The target is a MarR family DNA-binding transcriptional regulator from Pseudonocardiaceae.

Target sequence: MAEGRWLSPREEHAWRSYLAFKRRLDNALVQHLQADFGLSAADYLVMVNLAEAPDGRMRTYELIEATQWEKSRLSHHLKRMERRRLVRRVPTENLRSPAFMLTENGETTIAEAAPAHAERVRRLFFDAVDPEFLDRFIDMCETVQAGIDRYSMGDTTPHDNP

Starting minibinder sequence: GVEERKRELKAKKAQGRELAIRKLDSSSGREERRRLKEEFSEKWRKAWYESYNLVRAEKAGASDEELNAILDRGLAFADELIRAAQ

Modelled complex:
Amino acid sequence: MAEGRWLSPREEHAWRSYLAFKRRLDNALVQHLQADFGLSAADYLVMVNLAEAPDGRMRTYELIEATQWEKSRLSHHLKRMERRRLVRRVPTENLRSPAFMLTENGETTIAEAAPAHAERVRRLFFDAVDPEFLDRFIDMCETVQAGIDRYSMGDTTPHDNP
Amino acid sequence: GVEERKRELKAKKAQGRELAIRKLDSSSGREERRRLKEEFSEKWRKAWYESYNLVRAEKAGASDEELNAILDRGLAFADELIRAAQ
């Protein structure tokens, strides 16, 4: 068995196309967050997760799970966001670690930034593709994610794969 | 009008959030807290997205009829959260 061949030529082309597309799209999507709202992509990711939280609070471990960042990266970034008055630390009696919330300024900022970001996503991605592609795209995304979940659950020991 | 209903939506979302905070803080276990947060997250997200739809529709010049339809949905989702969190 030849061990040096893991992807077919078609699979390799698809994978390289995905990586190039993702990099270009990500860059284009964040370009105006900074210009219009003074937000990095990292700022936006933290803020949108906090805005979507029903109690407006997320503990550090919840933010790690949502962002998929390492703890030290997240902690450093949250401290910077605190200094910029976008988030604030809040105590909770039933939590072992502090929770974070958006400040009033953070709430105002994300309330304006999120609709603008959604419109940019529509313009850059969804307007460019055939609406009939969307069902296939959703199916692909969900299938791959389910496969990732099955792979992780097949290992009954705690995972340390960041 | 639309402006009054926008204020109502904001108030109901705030009420639902306050109730969710209290119920989550009073829960007695991680399993119960996780299940409650998942349930509240779904209802909150729906209300939150309708608030974004409202901003987007206003910028696009939507009619009062369209804006009120969005507000109807948002208020209903906020009420669902309030009921679930009581």

All structures and changes in binding described here are computed predictions, not laboratory measurements.

The first variant puts Arg30Gln into the starting binder, which serves as the template until something improves on it. Arg30, in the binder's second helix, has no lasting contact with the target. Computed binding goes down sharply. The variant cannot be placed reliably on the target, and the contacts do not explain why.

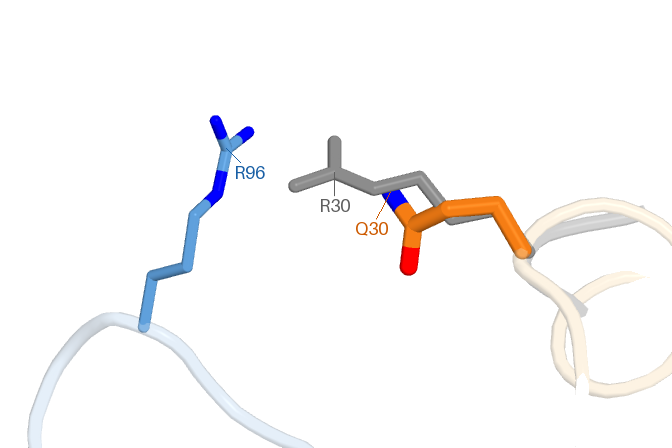
Arg30Gln laid onto the template's pose near target Arg96, with the old side chain gray, the new one orange and the target's residues blue. Here and below, any dashes link polar atoms that lie close in one sampled model; a bond that most other predictions lack is treated as absent in the text.

Asp25Glu + Arg56Leu alters two helices. In the first, binder Asp25 forms a salt bridge with target Arg57 and a backbone hydrogen bond to target Asn94; in the second, binder Arg56 lies near the like-charged target Arg122. The pair is predicted to destabilize the complex greatly, leaving no dependable binding arrangement. Glutamate keeps the charge, so its extra length may fit poorly, but the two effects cannot be separated here.

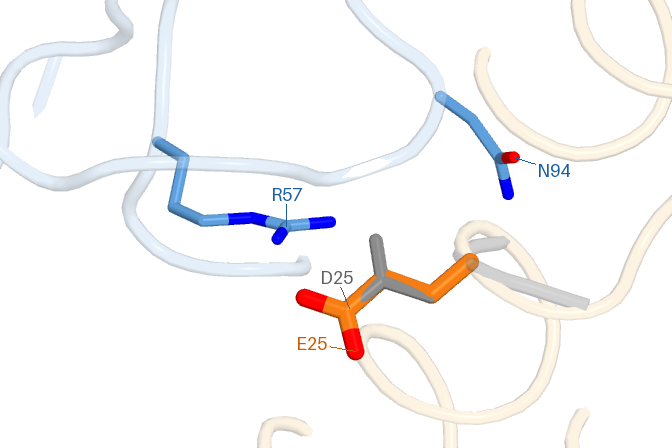
Asp25Glu overlaid on the template's pose, with target Arg57 and Asn94.

Arg45Phe + Tyr52Val replaces two second-helix residues: Arg45, which rests against target Glu52, and Tyr52, which covers target Ala114 and Pro115. The result is a large predicted loss, with the binder's position left uncertain. Valine may be too short to replace the ring, or phenylalanine may suit an acidic neighbor poorly.

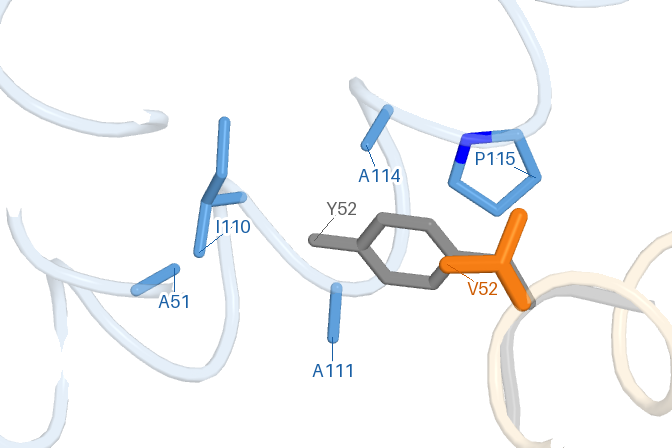
Tyr52Val overlaid on the template's pose, with target Ala51, Ile110, Ala111, Ala114 and Pro115.

Arg33Tyr changes a second-helix residue that only grazes target Asn94. Predicted affinity increases greatly, and this variant becomes the template. The tyrosine lies against target Arg59 and Glu62. Binder Lys37 also settles against that glutamate, while binder Trp44 loses its hydrogen bond to the backbone of target Ala53. The ring probably gives the target's long charged side chains a broad surface to rest on, without bringing a positive charge toward Arg59.

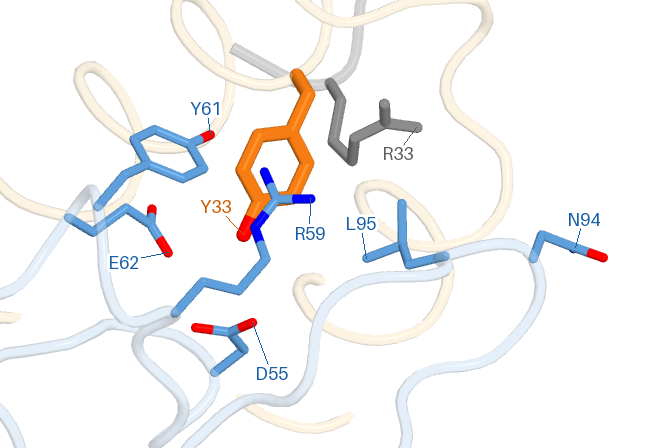
Arg33Tyr among target Asp55, Arg59, Tyr61, Glu62, Asn94 and Leu95.

Asp25Lys reverses the charge of a binder residue that pairs with target Arg57, bonds through its backbone to target Asn94 and now also touches the like-charged target Glu93. The mutation is predicted to be very harmful. Lysine finds no consistent partner, not even Glu93. A likely reason is that attraction to target Arg57 turns into repulsion.

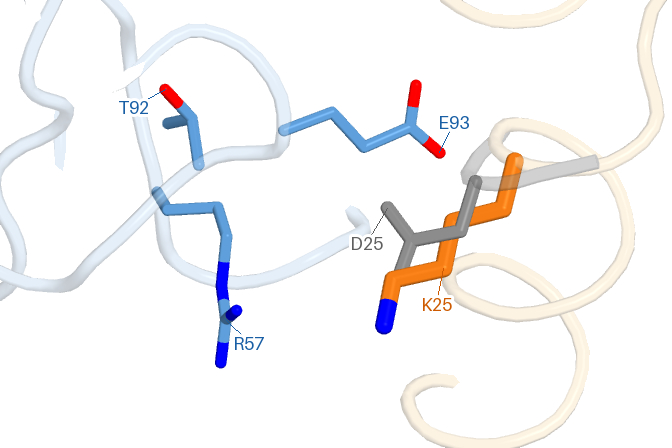
Asp25Lys beside target Arg57, Thr92 and Glu93.

Arg17His + Trp44Asn changes two binder residues that hydrogen-bond to the target's backbone. Arg17, in the first helix, bonds to target Ala53 and Pro54, touches Asp55 and forms a salt bridge with Glu107. Trp44, in the second, bonds to target Ala51 and covers Glu52 through Pro54. Computed binding falls steeply. Histidine touches target Asp55 and Gly56 but makes none of arginine's polar links, while asparagine bonds to the backbone yet covers only Pro54. The lost salt bridge and the smaller buried surface could both contribute.

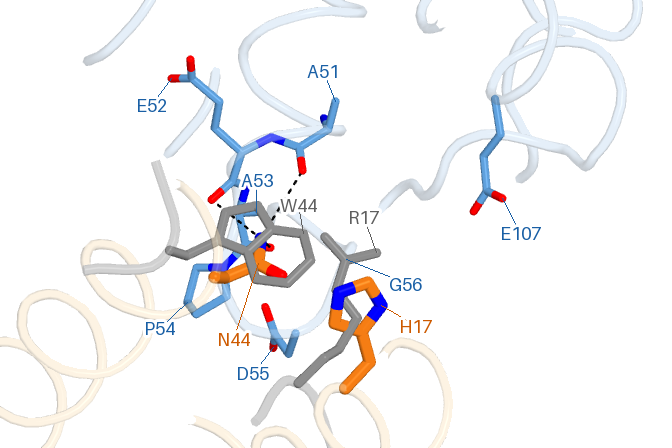
Arg17His + Trp44Asn around target Ala51 through Gly56 and Glu107.

In Arg30Val + Lys37Gln, the old Arg30 sits near the positive target Arg59. Binder Lys37, on the same helix, forms salt bridges with target Asp55 and Glu62, touches Pro54 and bonds to the backbone of Arg57. Predicted affinity decreases greatly, and no trustworthy model of the complex emerges. Neutralizing a lysine between two acids is a plausible cause, though position 30 has already been sensitive on its own.

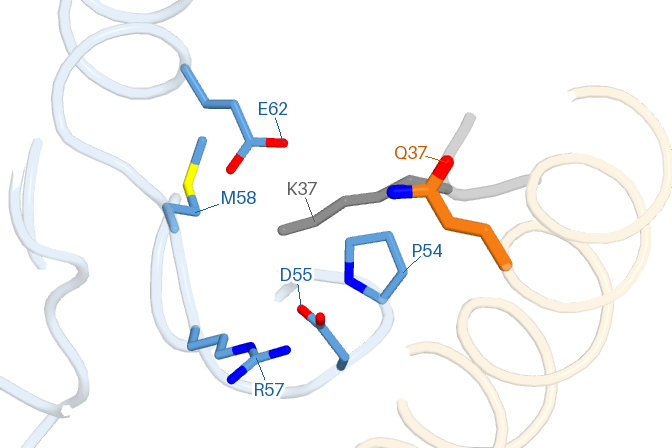
Lys37Gln with target Pro54, Asp55, Arg57, Met58 and Glu62.

Ala20Met enlarges a first-helix residue that just brushes target Pro54. It brings a large predicted loss. Methionine does lie against the proline, and binder Tyr33 gains a hydrogen bond to target Arg59, but binder Trp48 leaves target Val48. The contacts give no clear explanation; perhaps the added bulk shifts how the helices sit.

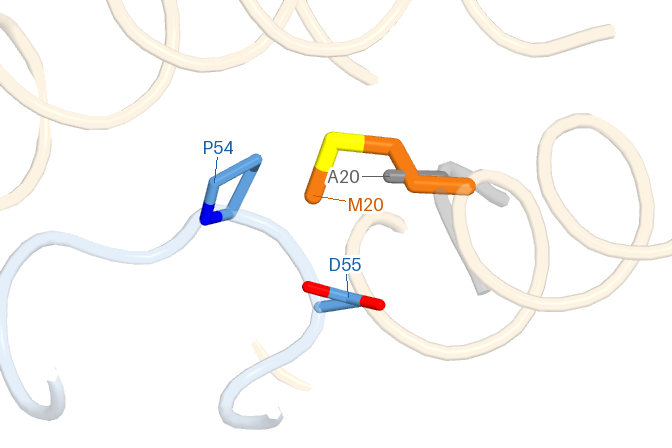
Ala20Met next to target Pro54 and Asp55.

Leu24Arg + Arg34Glu replaces a first-helix leucine resting on target Asp55 and a second-helix arginine paired with target Glu65. Together the mutations are predicted to destabilize the complex severely, and the new contacts cannot be read reliably. Glutamate may repel target Glu65, and the new arginine may fit badly where leucine lay.

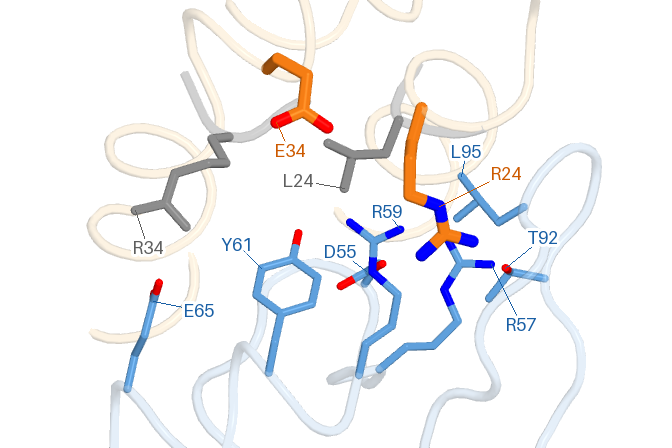
Leu24Arg + Arg34Glu overlaid on the template's pose, near target Asp55, Arg57, Arg59, Tyr61 and Glu65.

Arg30Glu + Arg45Lys exchanges the binder arginine near target Arg59 and the one lying against target Glu52. Computed binding goes up, and both mutations join the template. Glu30 forms a salt bridge with target Arg59, although binder Arg34 now sits near that positive charge too. Lys45 keeps the old contact. Turning repulsion into attraction at position 30 is the likeliest reason, but neither mutation is tested alone.

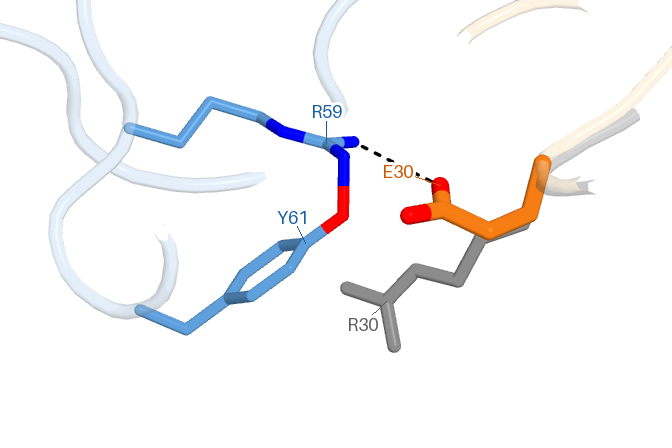
Arg30Glu with target Arg59 and Tyr61.

Leu24Tyr + Arg34Tyr puts rings at two binder positions. Leu24 touches target Asp55, while Arg34 pairs with target Glu65 and now also lies against and hydrogen-bonds to target Tyr61. The combination is predicted to be very harmful, and the binder has no well-defined placement. Crowding at position 24 or loss of the salt bridge at 34 could be responsible.

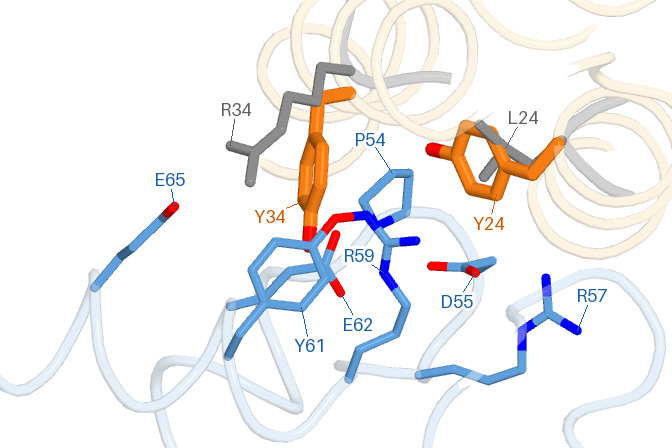
Leu24Tyr + Arg34Tyr overlaid on the template's pose, near target Asp55, Arg59, Tyr61 and Glu65.

Arg17Thr + Arg34Met removes the binder arginines that pair with target Glu107 and Glu65, respectively. Predicted affinity decreases, though less steeply than in the previous variant. Threonine still bonds to the backbone of target Pro54 and touches Asp55, whereas methionine only skims target Arg59 and Glu62. Both salt bridges are gone, which probably outweighs new contacts elsewhere, such as binder Ala20 with target Asp55.

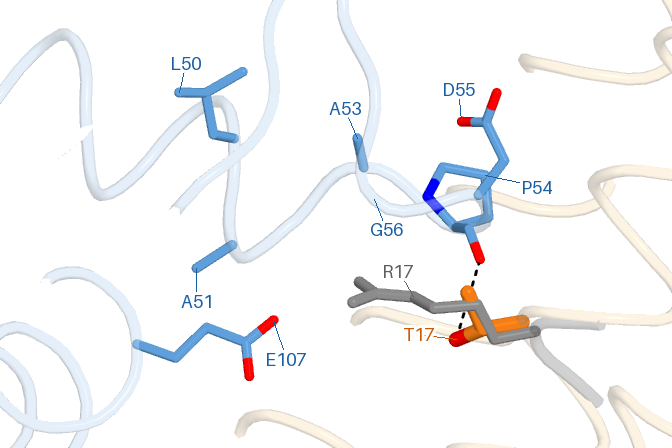
Arg17Thr with target Ala51, Ala53, Pro54, Asp55, Gly56 and Glu107.

Tyr33Ile replaces the binder ring that now contacts target Arg59, Glu62 and Leu95 and hydrogen-bonds to Glu62. The predicted loss is large, with no convincing bound arrangement. Isoleucine is hydrophobic but shorter, branched and without a hydroxyl, which suggests that this site depends on tyrosine's flat shape, reach or polar tip.

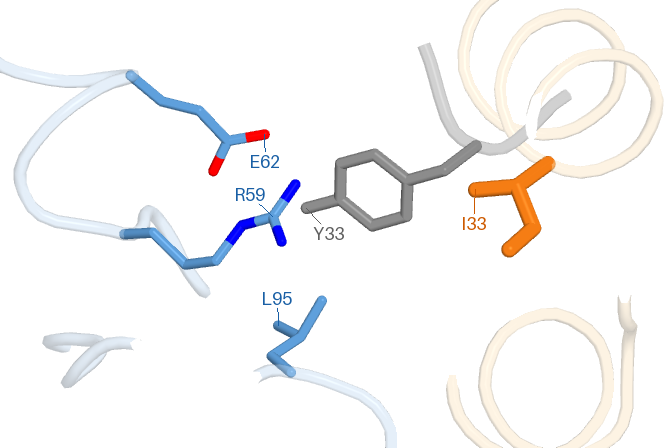
Tyr33Ile beside target Arg59, Glu62 and Leu95.

Trp48Leu + Arg56Leu acts farther along the second helix, where Trp48 touches target Ala51 and Ala114, and Arg56 lies near target Arg122. The pair is predicted to stabilize the complex and enters the template. Leu48 rests on target Glu52, and Leu56 on target Pro115 and Glu119. Binder Arg17 gains a bond to the backbone of target Ala51, and binder Tyr49 closes onto target Glu52. Trading repulsion for nonpolar contact may help, as may a smaller residue at 48. Since Arg56Leu is tolerated here, Asp25Glu looks the likelier cause of their earlier joint loss.

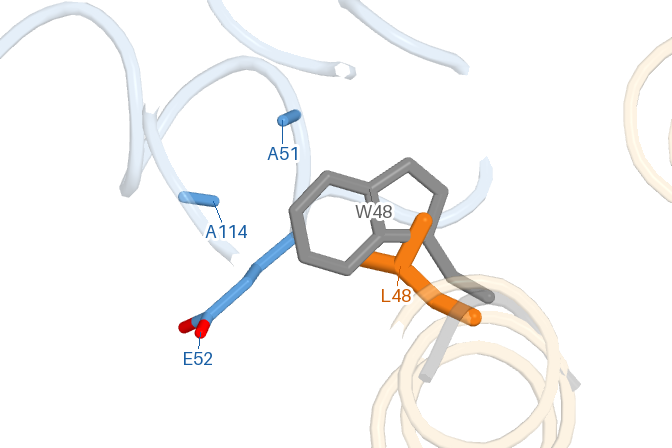
Trp48Leu with target Ala51, Glu52 and Ala114.

Asp25Ser shortens and neutralizes the binder residue that pairs with target Arg57 and touches target Asn94. The mutation is predicted to be harmless but no real help, so the template keeps aspartate. Serine makes no lasting contact, while binder Ala20 comes against target Pro54. The salt bridge thus seems dispensable in this template, and the earlier losses at position 25 may reflect longer side chains or reversed charge.

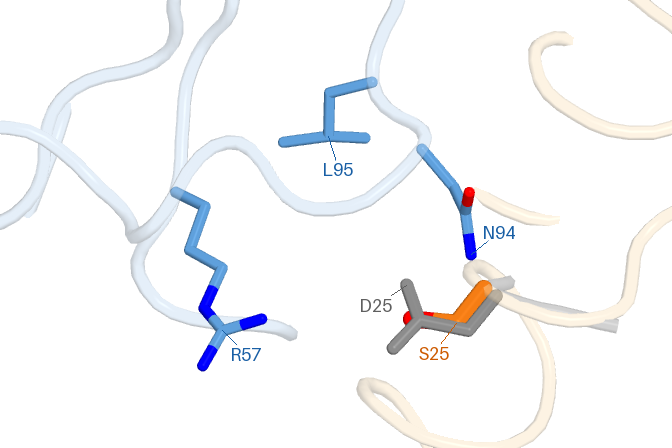
Asp25Ser near target Arg57, Asn94 and Leu95.

The best design overall carries Arg30Glu + Arg33Tyr + Arg45Lys + Trp48Leu + Arg56Leu. Its interface is modelled with confidence, and its predicted gain over the start is large.

Final sequence: GVEERKRELKAKKAQGRELAIRKLDSSSGEEEYRRLKEEFSEKWKKALYESYNLVLAEKAGASDEELNAILDRGLAFADELIRAAQ

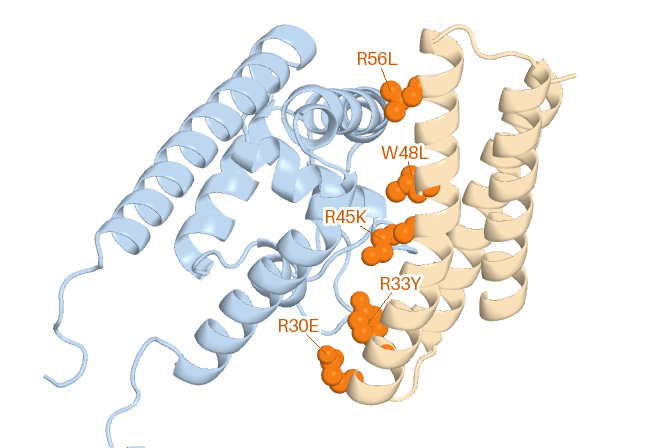
The whole final complex, with the target pale blue, the binder pale orange and the side chains that differ from the start as orange spheres.

The predictions favor a binder that surrounds the target loop from Ala53 to Arg59 and matches the charges beside it. Positive side chains face the acids: binder Arg17 meets target Glu107 and the loop's backbone, binder Lys37 meets target Asp55 and Glu62, and binder Arg34 meets target Glu65. Binder Glu30 answers target Arg59. All of these preferences rest on paired mutations. The clearest single preference is for tyrosine at binder position 33, against target Arg59 and Glu62.

The favored design also covers target Pro54 with binder Phe40 and Trp44, target Asp55 with binder Ile21 and Leu24, and target Glu52 with binder Lys45, Leu48 and Tyr49. Binder Tyr52, Val55 and Leu56 form a largely nonpolar patch over target Pro115.

The predictions favor keeping binder position 20 small and position 25 short, as aspartate or serine. They argue against methionine at 20, lysine at 25, glutamine at 30 and isoleucine at 33. With less certainty about each mutation's share, they also argue against enlarging binder Leu24, shrinking Trp44 or Tyr52, and removing the positive charges at 17, 34 and 37.